Researcher: The target is a DUF3887 domain-containing protein from Flavobacteriales, and the binder is a 94-residue helical minibinder. Here are the two chains.

Target: MKTSIKILALMLMMITSCDMNTRLTTTELTEQVQEHILEKWEELYSEEELDEVELKSFILVHKSDNEYSGVLETIEYGEEYSYTVSVIYDGEYFSWEILY

Starting design: SKEAGIARLSALIEKYKDNQAAVFSIAQIRLDYDEGVKALAEVLALKDEGMSDEDIATVLRDTYGQSDEQIEDYLAAINDPDVAADLKAFLASL

Predicted structure:
């Protein structure tokens, strides 16, 4: 039986370790958000499930002020998926939510 | 269909993964698809008519609400002949 992993819609508050004098660039924020998404997947899914899930790409676009929107592309059990990710980043904290 | 269009944009993101301006501009279209397709069609038509980058930037800012960073990437993408050709082919496929 093929099981599609539904990536949870999570409202996660993440504290960045970056210097308070420097706002992360969109590229740097992308790396931080991607790392936290992968860490969350490792918490939620078994090793067998993770062997079948590949993060293909993650791209953020800065919408306005603290609002970012992302494209998350995966291969899950041999099938390609594309998700929209909502990211809020105030220069100190970020949160992300995968929208289904 | 919209799903087919999104799949084509995903293929373009992979094709241009090493071109940061292209990737961000294609992702922007993917993220606000209906409005993004309209903006792309208008901007490419205006560029073909000879409109300057400055005037195209004004359209992106005033009509489509894009930030200066988004506009910079957008202009770089449509000024790349390979990217522009693929974006035109994308529109033609819709």
């Amino acid at each position: 039986m093929k099981t599609s992993i539904k990536i949870l819609a999570l409202m996660l508050m993440m504290i960045t370790s970056c210097d308070m004098n420097t706002r992360l660039t969109t590229t740097e924020l992308t790396e931080q958000v991607q790392e936290h998404i992968l860490e969350k997947w490792e918490e939620l899914y078994s090793e067998e499930e993770l062997d079948e899930v590949e993060l293909k790409s993650f791209i953020l676009v800065h919408k306005s002020d603290n609002e970012y929107s992302g494209v998350l592309e995966t291969i899950e059990y041999g099938e390609e998926y594309s998700y929209t990710v909502s990211v809020i980043y105030d220069g100190e904290y970020f949160s992300w939510e995968i929208l289904y | 269909s919209k799903e087919a269009g999104i799949a084509r944009l995903s293929a373009l993101i992979e094709k241009y993964k090493d071109n940061q301006a292209a990737v961000f501009s294609i992702a922007q279209i993917r993220l606000d698809y209906d409005e993004g397709v309209k903006a792309l069609a208008e901007v490419l038509a205006l560029k073909d008519e000879g409109m300057s980058d400055e005037d195209i930037a004004t359209v992106l800012r005033d009509t489509y609400g894009q930030s200066d960073e988004q506009i910079e990437d957008y202009l770089a993408a449509i000024n790349d002949p390979d990217v522009a050709a693929d974006l035109k082919a994308f529109l033609a496929s819709l």

How does the starting design sit?

Modeller: Its first two helices lie against strands of the target. Ile13 on helix 1 and Val23 and Phe24 on helix 2 rest on the target's Ile59. Further along helix 2, Gln28 covers the target's Val61, and Leu31 fills a patch made by Val61, Ser69, Gly70 and Val71. Polar contacts frame this greasy strip: binder Ser10 hydrogen-bonds to Glu73, while Arg30 lies on Val71 and hydrogen-bonds to Ser82, including its backbone, and to Thr84. All of this is computed: models build the interfaces, and the effects on binding are predictions from scoring them, not measurements.

Researcher: Take the polar frame first. What about a variant with alanine in place of Ser10 and methionine in place of Arg30?

Modeller: Those two residues supply the hydrogen bonds to Glu73, Ser82 and Thr84. The variant is inferior by the score, so the starting design remains the working design. Ala10 hardly meets Glu73, and Met30 keeps only the contact with Val71. Gln28 also loses its hold on Val61. The likely reason is that neither new side chain can hydrogen-bond to replace what is lost, though the pair can't be divided into separate shares.

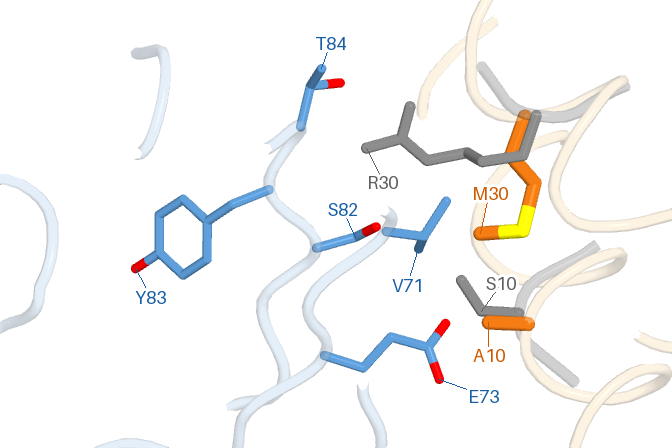
Methionine in place of Arg30 and alanine in place of Ser10, with the old side chains in gray, the new ones in orange and the target's Val71, Glu73, Ser82, Tyr83 and Thr84 in blue. Only one of the repeated predictions is pictured each time, with dashes for its possible hydrogen bonds; the text counts only contacts that most of the models share.

Researcher: Next, isoleucine in place of Glu14 on helix 1, together with methionine in place of Leu31 on helix 2.

Modeller: Glu14 sits at the margin, only grazing the target's Lys56. Leu31 is central, against Val61, Ser69, Gly70 and Val71. The variant is far inferior by the score, and the working design stays unchanged. The model no longer settles on a trustworthy interface, so there are no new contacts to interpret. Methionine is greasy too, so lost hydrophobicity alone is a poor explanation, and the two swaps can't be told apart.

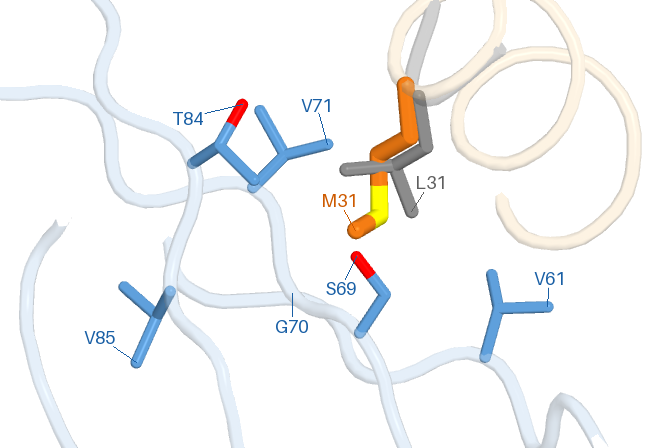
Methionine in place of Leu31, laid onto the earlier design's pose, near the target's Val61, Ser69, Gly70, Val71, Thr84 and Val85.

Researcher: Staying on helix 2, how about tyrosine in place of Phe24 and methionine in place of Gln28?

Modeller: Phe24 rests on Ile59, and Gln28 on Val61. This variant is superior by the score, and both swaps enter the working design. Tyr24 now leans on Val61, which Met28 also covers. A plausible reason is that methionine offers Val61 a greasier partner than glutamine does, but the swaps came together, so the predicted gain belongs to the pair.

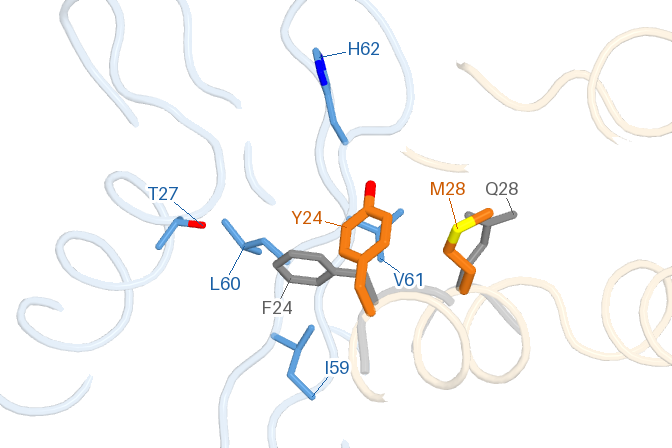
Tyrosine in place of Phe24 and methionine in place of Gln28, near the target's Thr27, Ile59, Leu60, Val61 and His62.

Researcher: From that design, try histidine in place of Ser10 and leucine in place of Ala27.

Modeller: Ser10 holds its hydrogen bond to Glu73, and Ala27 is a small contact on Ile59. By the score the variant is far inferior, and neither swap is kept. No reliable pose comes out of the model. Both new side chains are bulkier than the old ones, so crowding is a fair suspicion, but this variant can't say at which position.

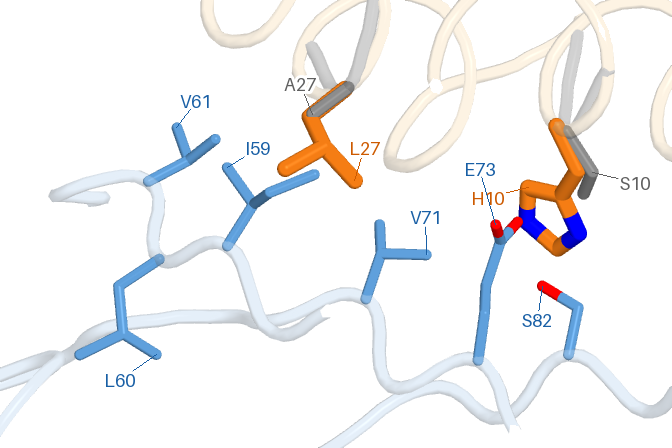
Histidine in place of Ser10 and leucine in place of Ala27, laid onto the earlier design's pose, near the target's Ile59, Leu60, Val61, Val71, Glu73 and Ser82.

Researcher: Now a single swap on helix 1: leucine in place of Ile13.

Modeller: Ile13 rests on Ile59. The variant is superior by the score, and Leu13 joins the working design. The listed contact is the same, with Leu13 still on Ile59. The two side chains are equally greasy and differ only in shape, so a better fit is possible, but the contacts don't show it.

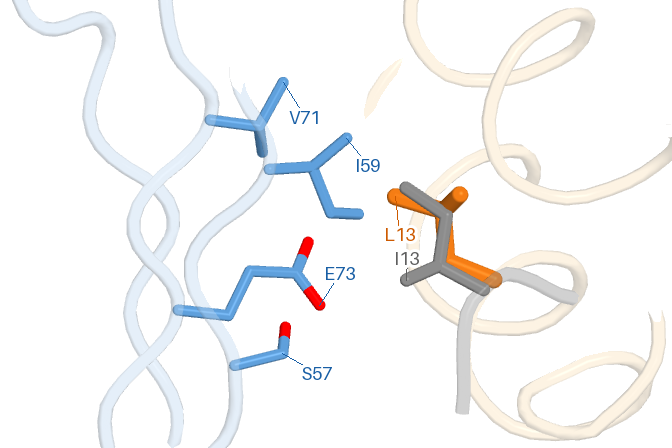
Leucine in place of Ile13, near the target's Ser57, Ile59, Val71 and Glu73.

Researcher: And threonine in place of Ser67, in the loop before helix 5?

Modeller: Ser67 has no lasting contact with the target in this design. The variant scores level with the working design, which is left as it is. Thr67 finds no lasting contact either, which fits the flat result.

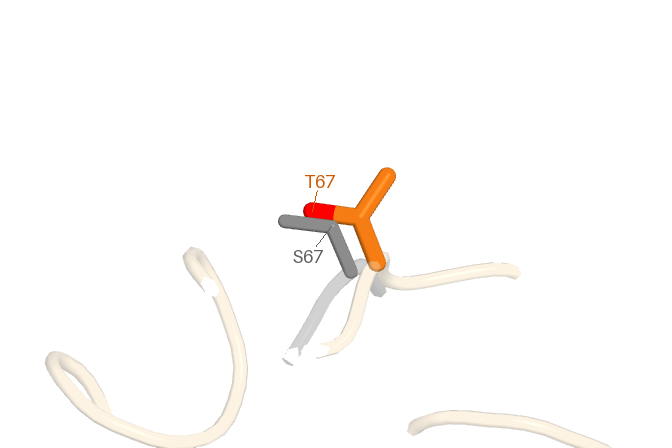
Threonine in place of Ser67, with no target residue close enough to be drawn.

Researcher: Back to the greasy strip. What if phenylalanine goes in place of both Met28 and Leu31?

Modeller: Met28 covers Val61, and Leu31 sits over Val61, Ser69, Gly70 and Val71. With both replaced, the variant is far inferior by the score and is set aside. The modelled interface is too uncertain to read contacts from. Phenylalanine is greasy but bulky and rigid, so a poor fit is the likelier trouble, at one position or both.

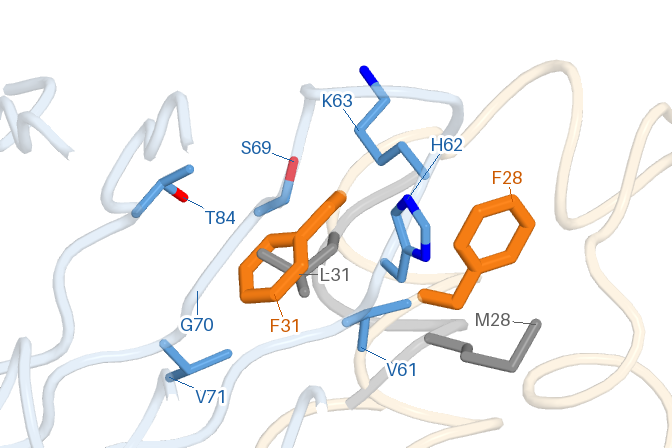
Phenylalanine in place of Leu31 and Met28, near the target's Val61, His62, Lys63, Ser69, Gly70, Val71 and Thr84.

Researcher: Then consider arginine in place of Tyr24, with serine in place of Gln70 on helix 5.

Modeller: In the working design Tyr24 lies on Ile59, and Gln70 hydrogen-bonds to the backbone of His62. The variant is superior by the score, so Arg24 and Ser70 are carried forward. Arg24 reaches Thr26 and hydrogen-bonds to Thr27, both on a target helix. Ser70 keeps the bond to the His62 backbone. Nearby, binder Gln20 gains a hydrogen bond to Thr27, and Ser67 now bonds to His62, both side chain and backbone. The added polar contacts probably help, though the two swaps share the credit.

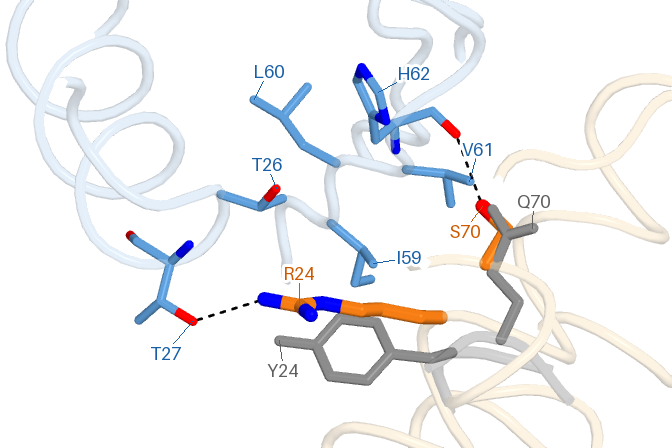
Arginine in place of Tyr24 and serine in place of Gln70, near the target's Thr26, Thr27, Ile59, Leu60, Val61 and His62.

Researcher: With that as the base, what do arginine in place of Leu31 and alanine in place of Ser70 do?

Modeller: Leu31 covers Val61, Ser69, Gly70, Val71 and now Thr84, while Ser70 holds the His62 backbone. The variant is far inferior by the score, and the working design stands. Again the model gives no dependable pose. A charged side chain suits a largely greasy patch badly, and alanine can't make serine's hydrogen bond; either could contribute.

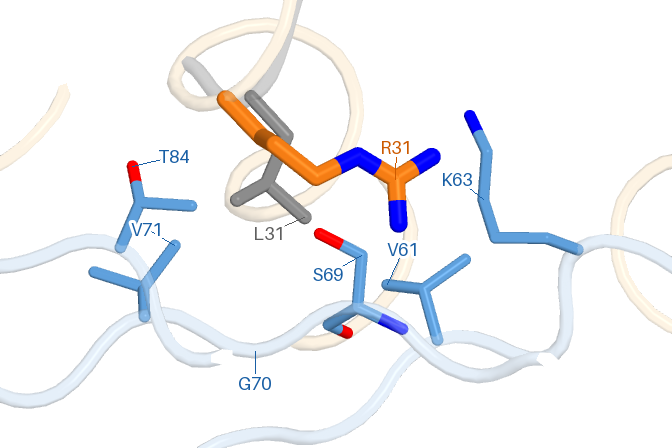
Arginine in place of Leu31, laid onto the earlier design's pose, near the target's Val61, Lys63, Ser69, Gly70, Val71 and Thr84.

Researcher: Ser67 has contacts now. How does asparagine do in its place?

Modeller: Ser67 hydrogen-bonds to His62, through both its backbone and its side chain. The variant comes out about even by the score, and Ser67 stays. Asn67 hydrogen-bonds to the backbones of His62 and Lys63, but Ser70 loses its bond to the His62 backbone. One polar arrangement seems to be traded for another of similar predicted worth.

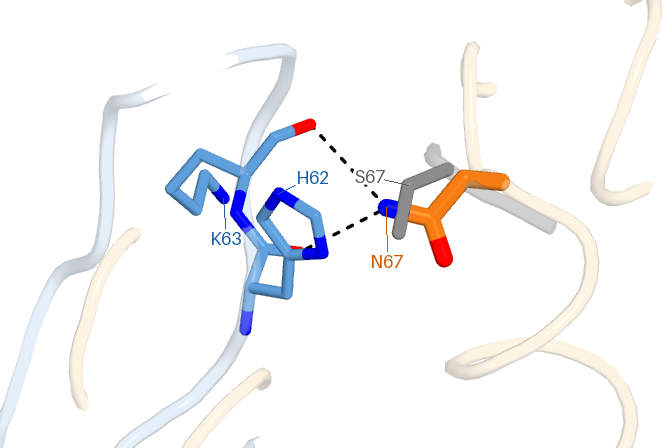
Asparagine in place of Ser67, near the target's His62 and Lys63.

Researcher: And glutamine in place of Ser67, one carbon longer than asparagine?

Modeller: The bonds to His62 are again what is at stake. This variant is far inferior by the score, and Ser67 is retained. Gln67 lies against Lys63 and Ser64 without the His62 bonds, and Arg30 loses its bond to the Ser82 backbone. The extra length may carry the polar group past His62, though that hardly explains so large a drop.

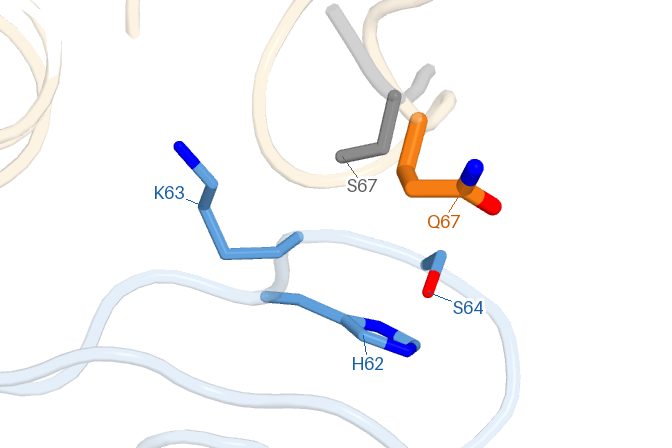
Glutamine in place of Ser67, near the target's His62, Lys63 and Ser64.

Researcher: Leucine in place of Ala27 was paired with another swap earlier. What does it do alone?

Modeller: Ala27 still makes its small contact on Ile59. Alone, the leucine swap is far inferior by the score, and Ala27 stays. The predicted pose isn't reliable enough to show where Leu27 goes. The likely reason is size: leucine adds bulk where helix 2 lies close to the strand.

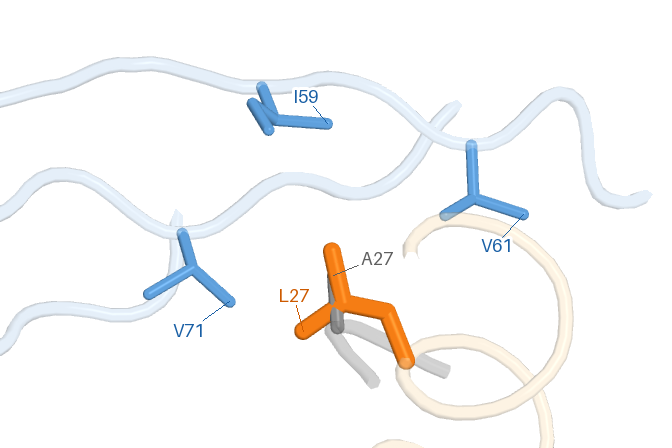
Leucine in place of Ala27, near the target's Ile59, Val61 and Val71.

Researcher: Let me return to threonine in place of Ser67, this time with asparagine in place of Asp80, another loop residue.

Modeller: Ser67 now holds His62, unlike when threonine was first tried, and Asp80 has no lasting contact with the target. The variant is on a par with the working design by the score, so neither swap is adopted. Thr67 only brushes His62, Lys63 and Ser64, and Asn80 touches nothing steadily. The contacts don't explain why losing the Ser67 bonds costs so little.

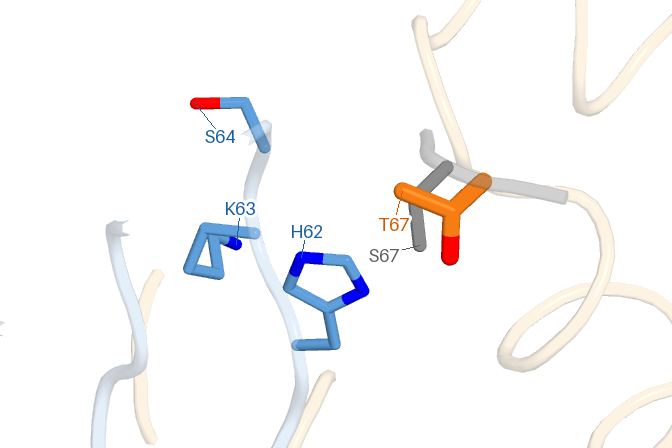
Threonine in place of Ser67, near the target's His62, Lys63 and Ser64.

Researcher: Next, glutamine in place of Arg24, which keeps a polar side chain but drops the charge.

Modeller: Arg24 lies on Thr26 and hydrogen-bonds to Thr27. The variant is inferior by the score, and Arg24 remains. Gln24 bonds to the backbone of Leu60 instead, while the Gln20 bond to Thr27 and the Ser67 bonds to His62 disappear. Glutamine is shorter than arginine, which may be why it doesn't keep the threonine contacts.

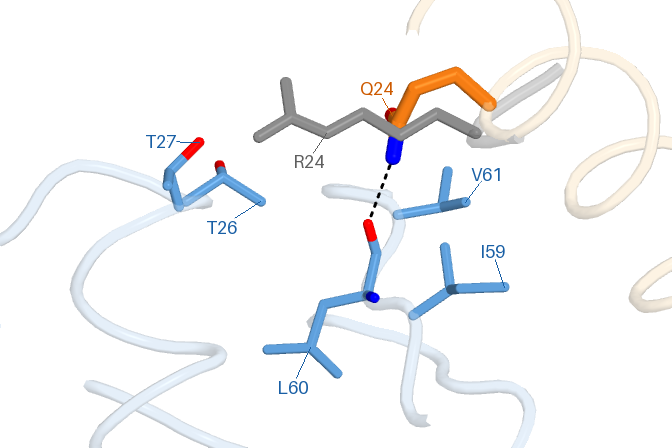
Glutamine in place of Arg24, near the target's Thr26, Thr27, Ile59, Leu60 and Val61.

Researcher: What about phenylalanine in place of Arg24, combined with glutamate in place of Arg30?

Modeller: Arg24 serves Thr26 and Thr27; Arg30 lies on Val71 and bonds to Ser82 and Thr84. The variant is far inferior by the score, and both arginines stay. No confident interface is modelled. Phenylalanine can't hydrogen-bond through its side chain, and glutamate is shorter than arginine with the opposite charge, so either swap could do harm.

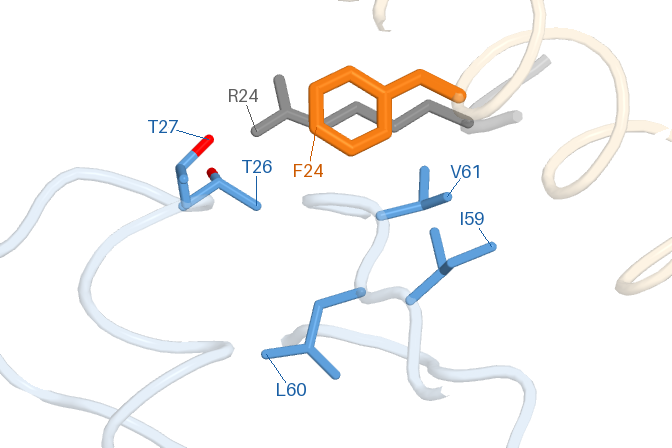
Phenylalanine in place of Arg24, near the target's Thr26, Thr27, Ile59, Leu60 and Val61.

Researcher: One more on helix 5: arginine in place of Glu69.

Modeller: Glu69 hydrogen-bonds to the target's Thr26. The variant is far inferior by the score, and Glu69 is kept. Arg69 does make contacts, lying on His62 and bonding to Tyr68, but it loses Thr26 and sits close to the target's Arg23. Repulsion between the two positive charges is the likely problem.

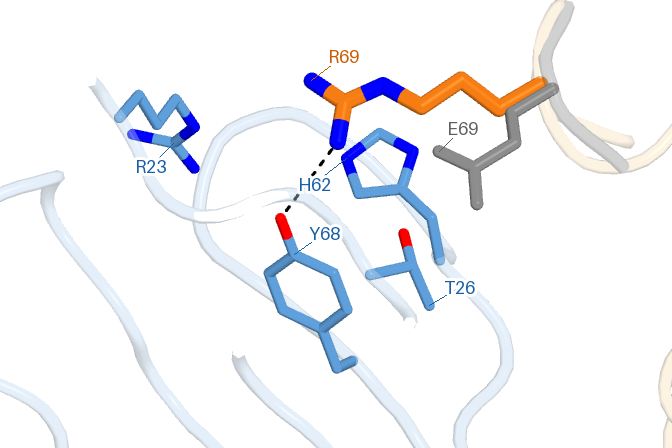
Arginine in place of Glu69, near the target's Arg23, Thr26, His62 and Tyr68.

Researcher: Where does that leave the working design?

Modeller: The best design is the one carrying Leu13, Arg24, Met28 and Ser70. It is far superior to the starting design by the score, with a confident predicted interface, though whether it binds is unknown.

Final design: SKEAGIARLSALLEKYKDNQAAVRSIAMIRLDYDEGVKALAEVLALKDEGMSDEDIATVLRDTYGQSDESIEDYLAAINDPDVAADLKAFLASL

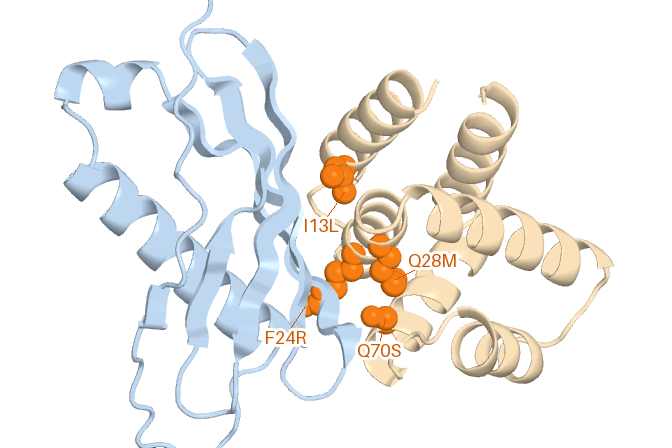
The whole final complex, with the target in pale blue, the binder in pale orange and the side chains that differ from the start as orange spheres.

Researcher: So what does this target want from a binder?

Modeller: The predictions favor a greasy strip along helices 1 and 2, framed by well-placed polar groups. On the strip, leucine at 13 suits Ile59 better than isoleucine. Position 27 should stay small, since leucine alone there is heavily penalized. Methionine at 28 looks good on Val61, though it arrived with another swap. Leucine at 31 is the one to keep: methionine, phenylalanine and arginine all accompany large predicted losses, though always beside a second change.

Around the strip, position 24 favors a long, positively charged side chain that reaches Thr26 and Thr27; glutamine falls short. Arginine at 30 is worth keeping for Ser82 and Thr84, and serine at 10 for Glu73, though neither was tested alone. Near the target's Arg23, position 69 favors glutamate and should avoid positive charge. Position 67 tolerates serine, threonine or asparagine, but not glutamine. Serine at 70 can hold the His62 backbone, but its own share of the predicted gain is unresolved.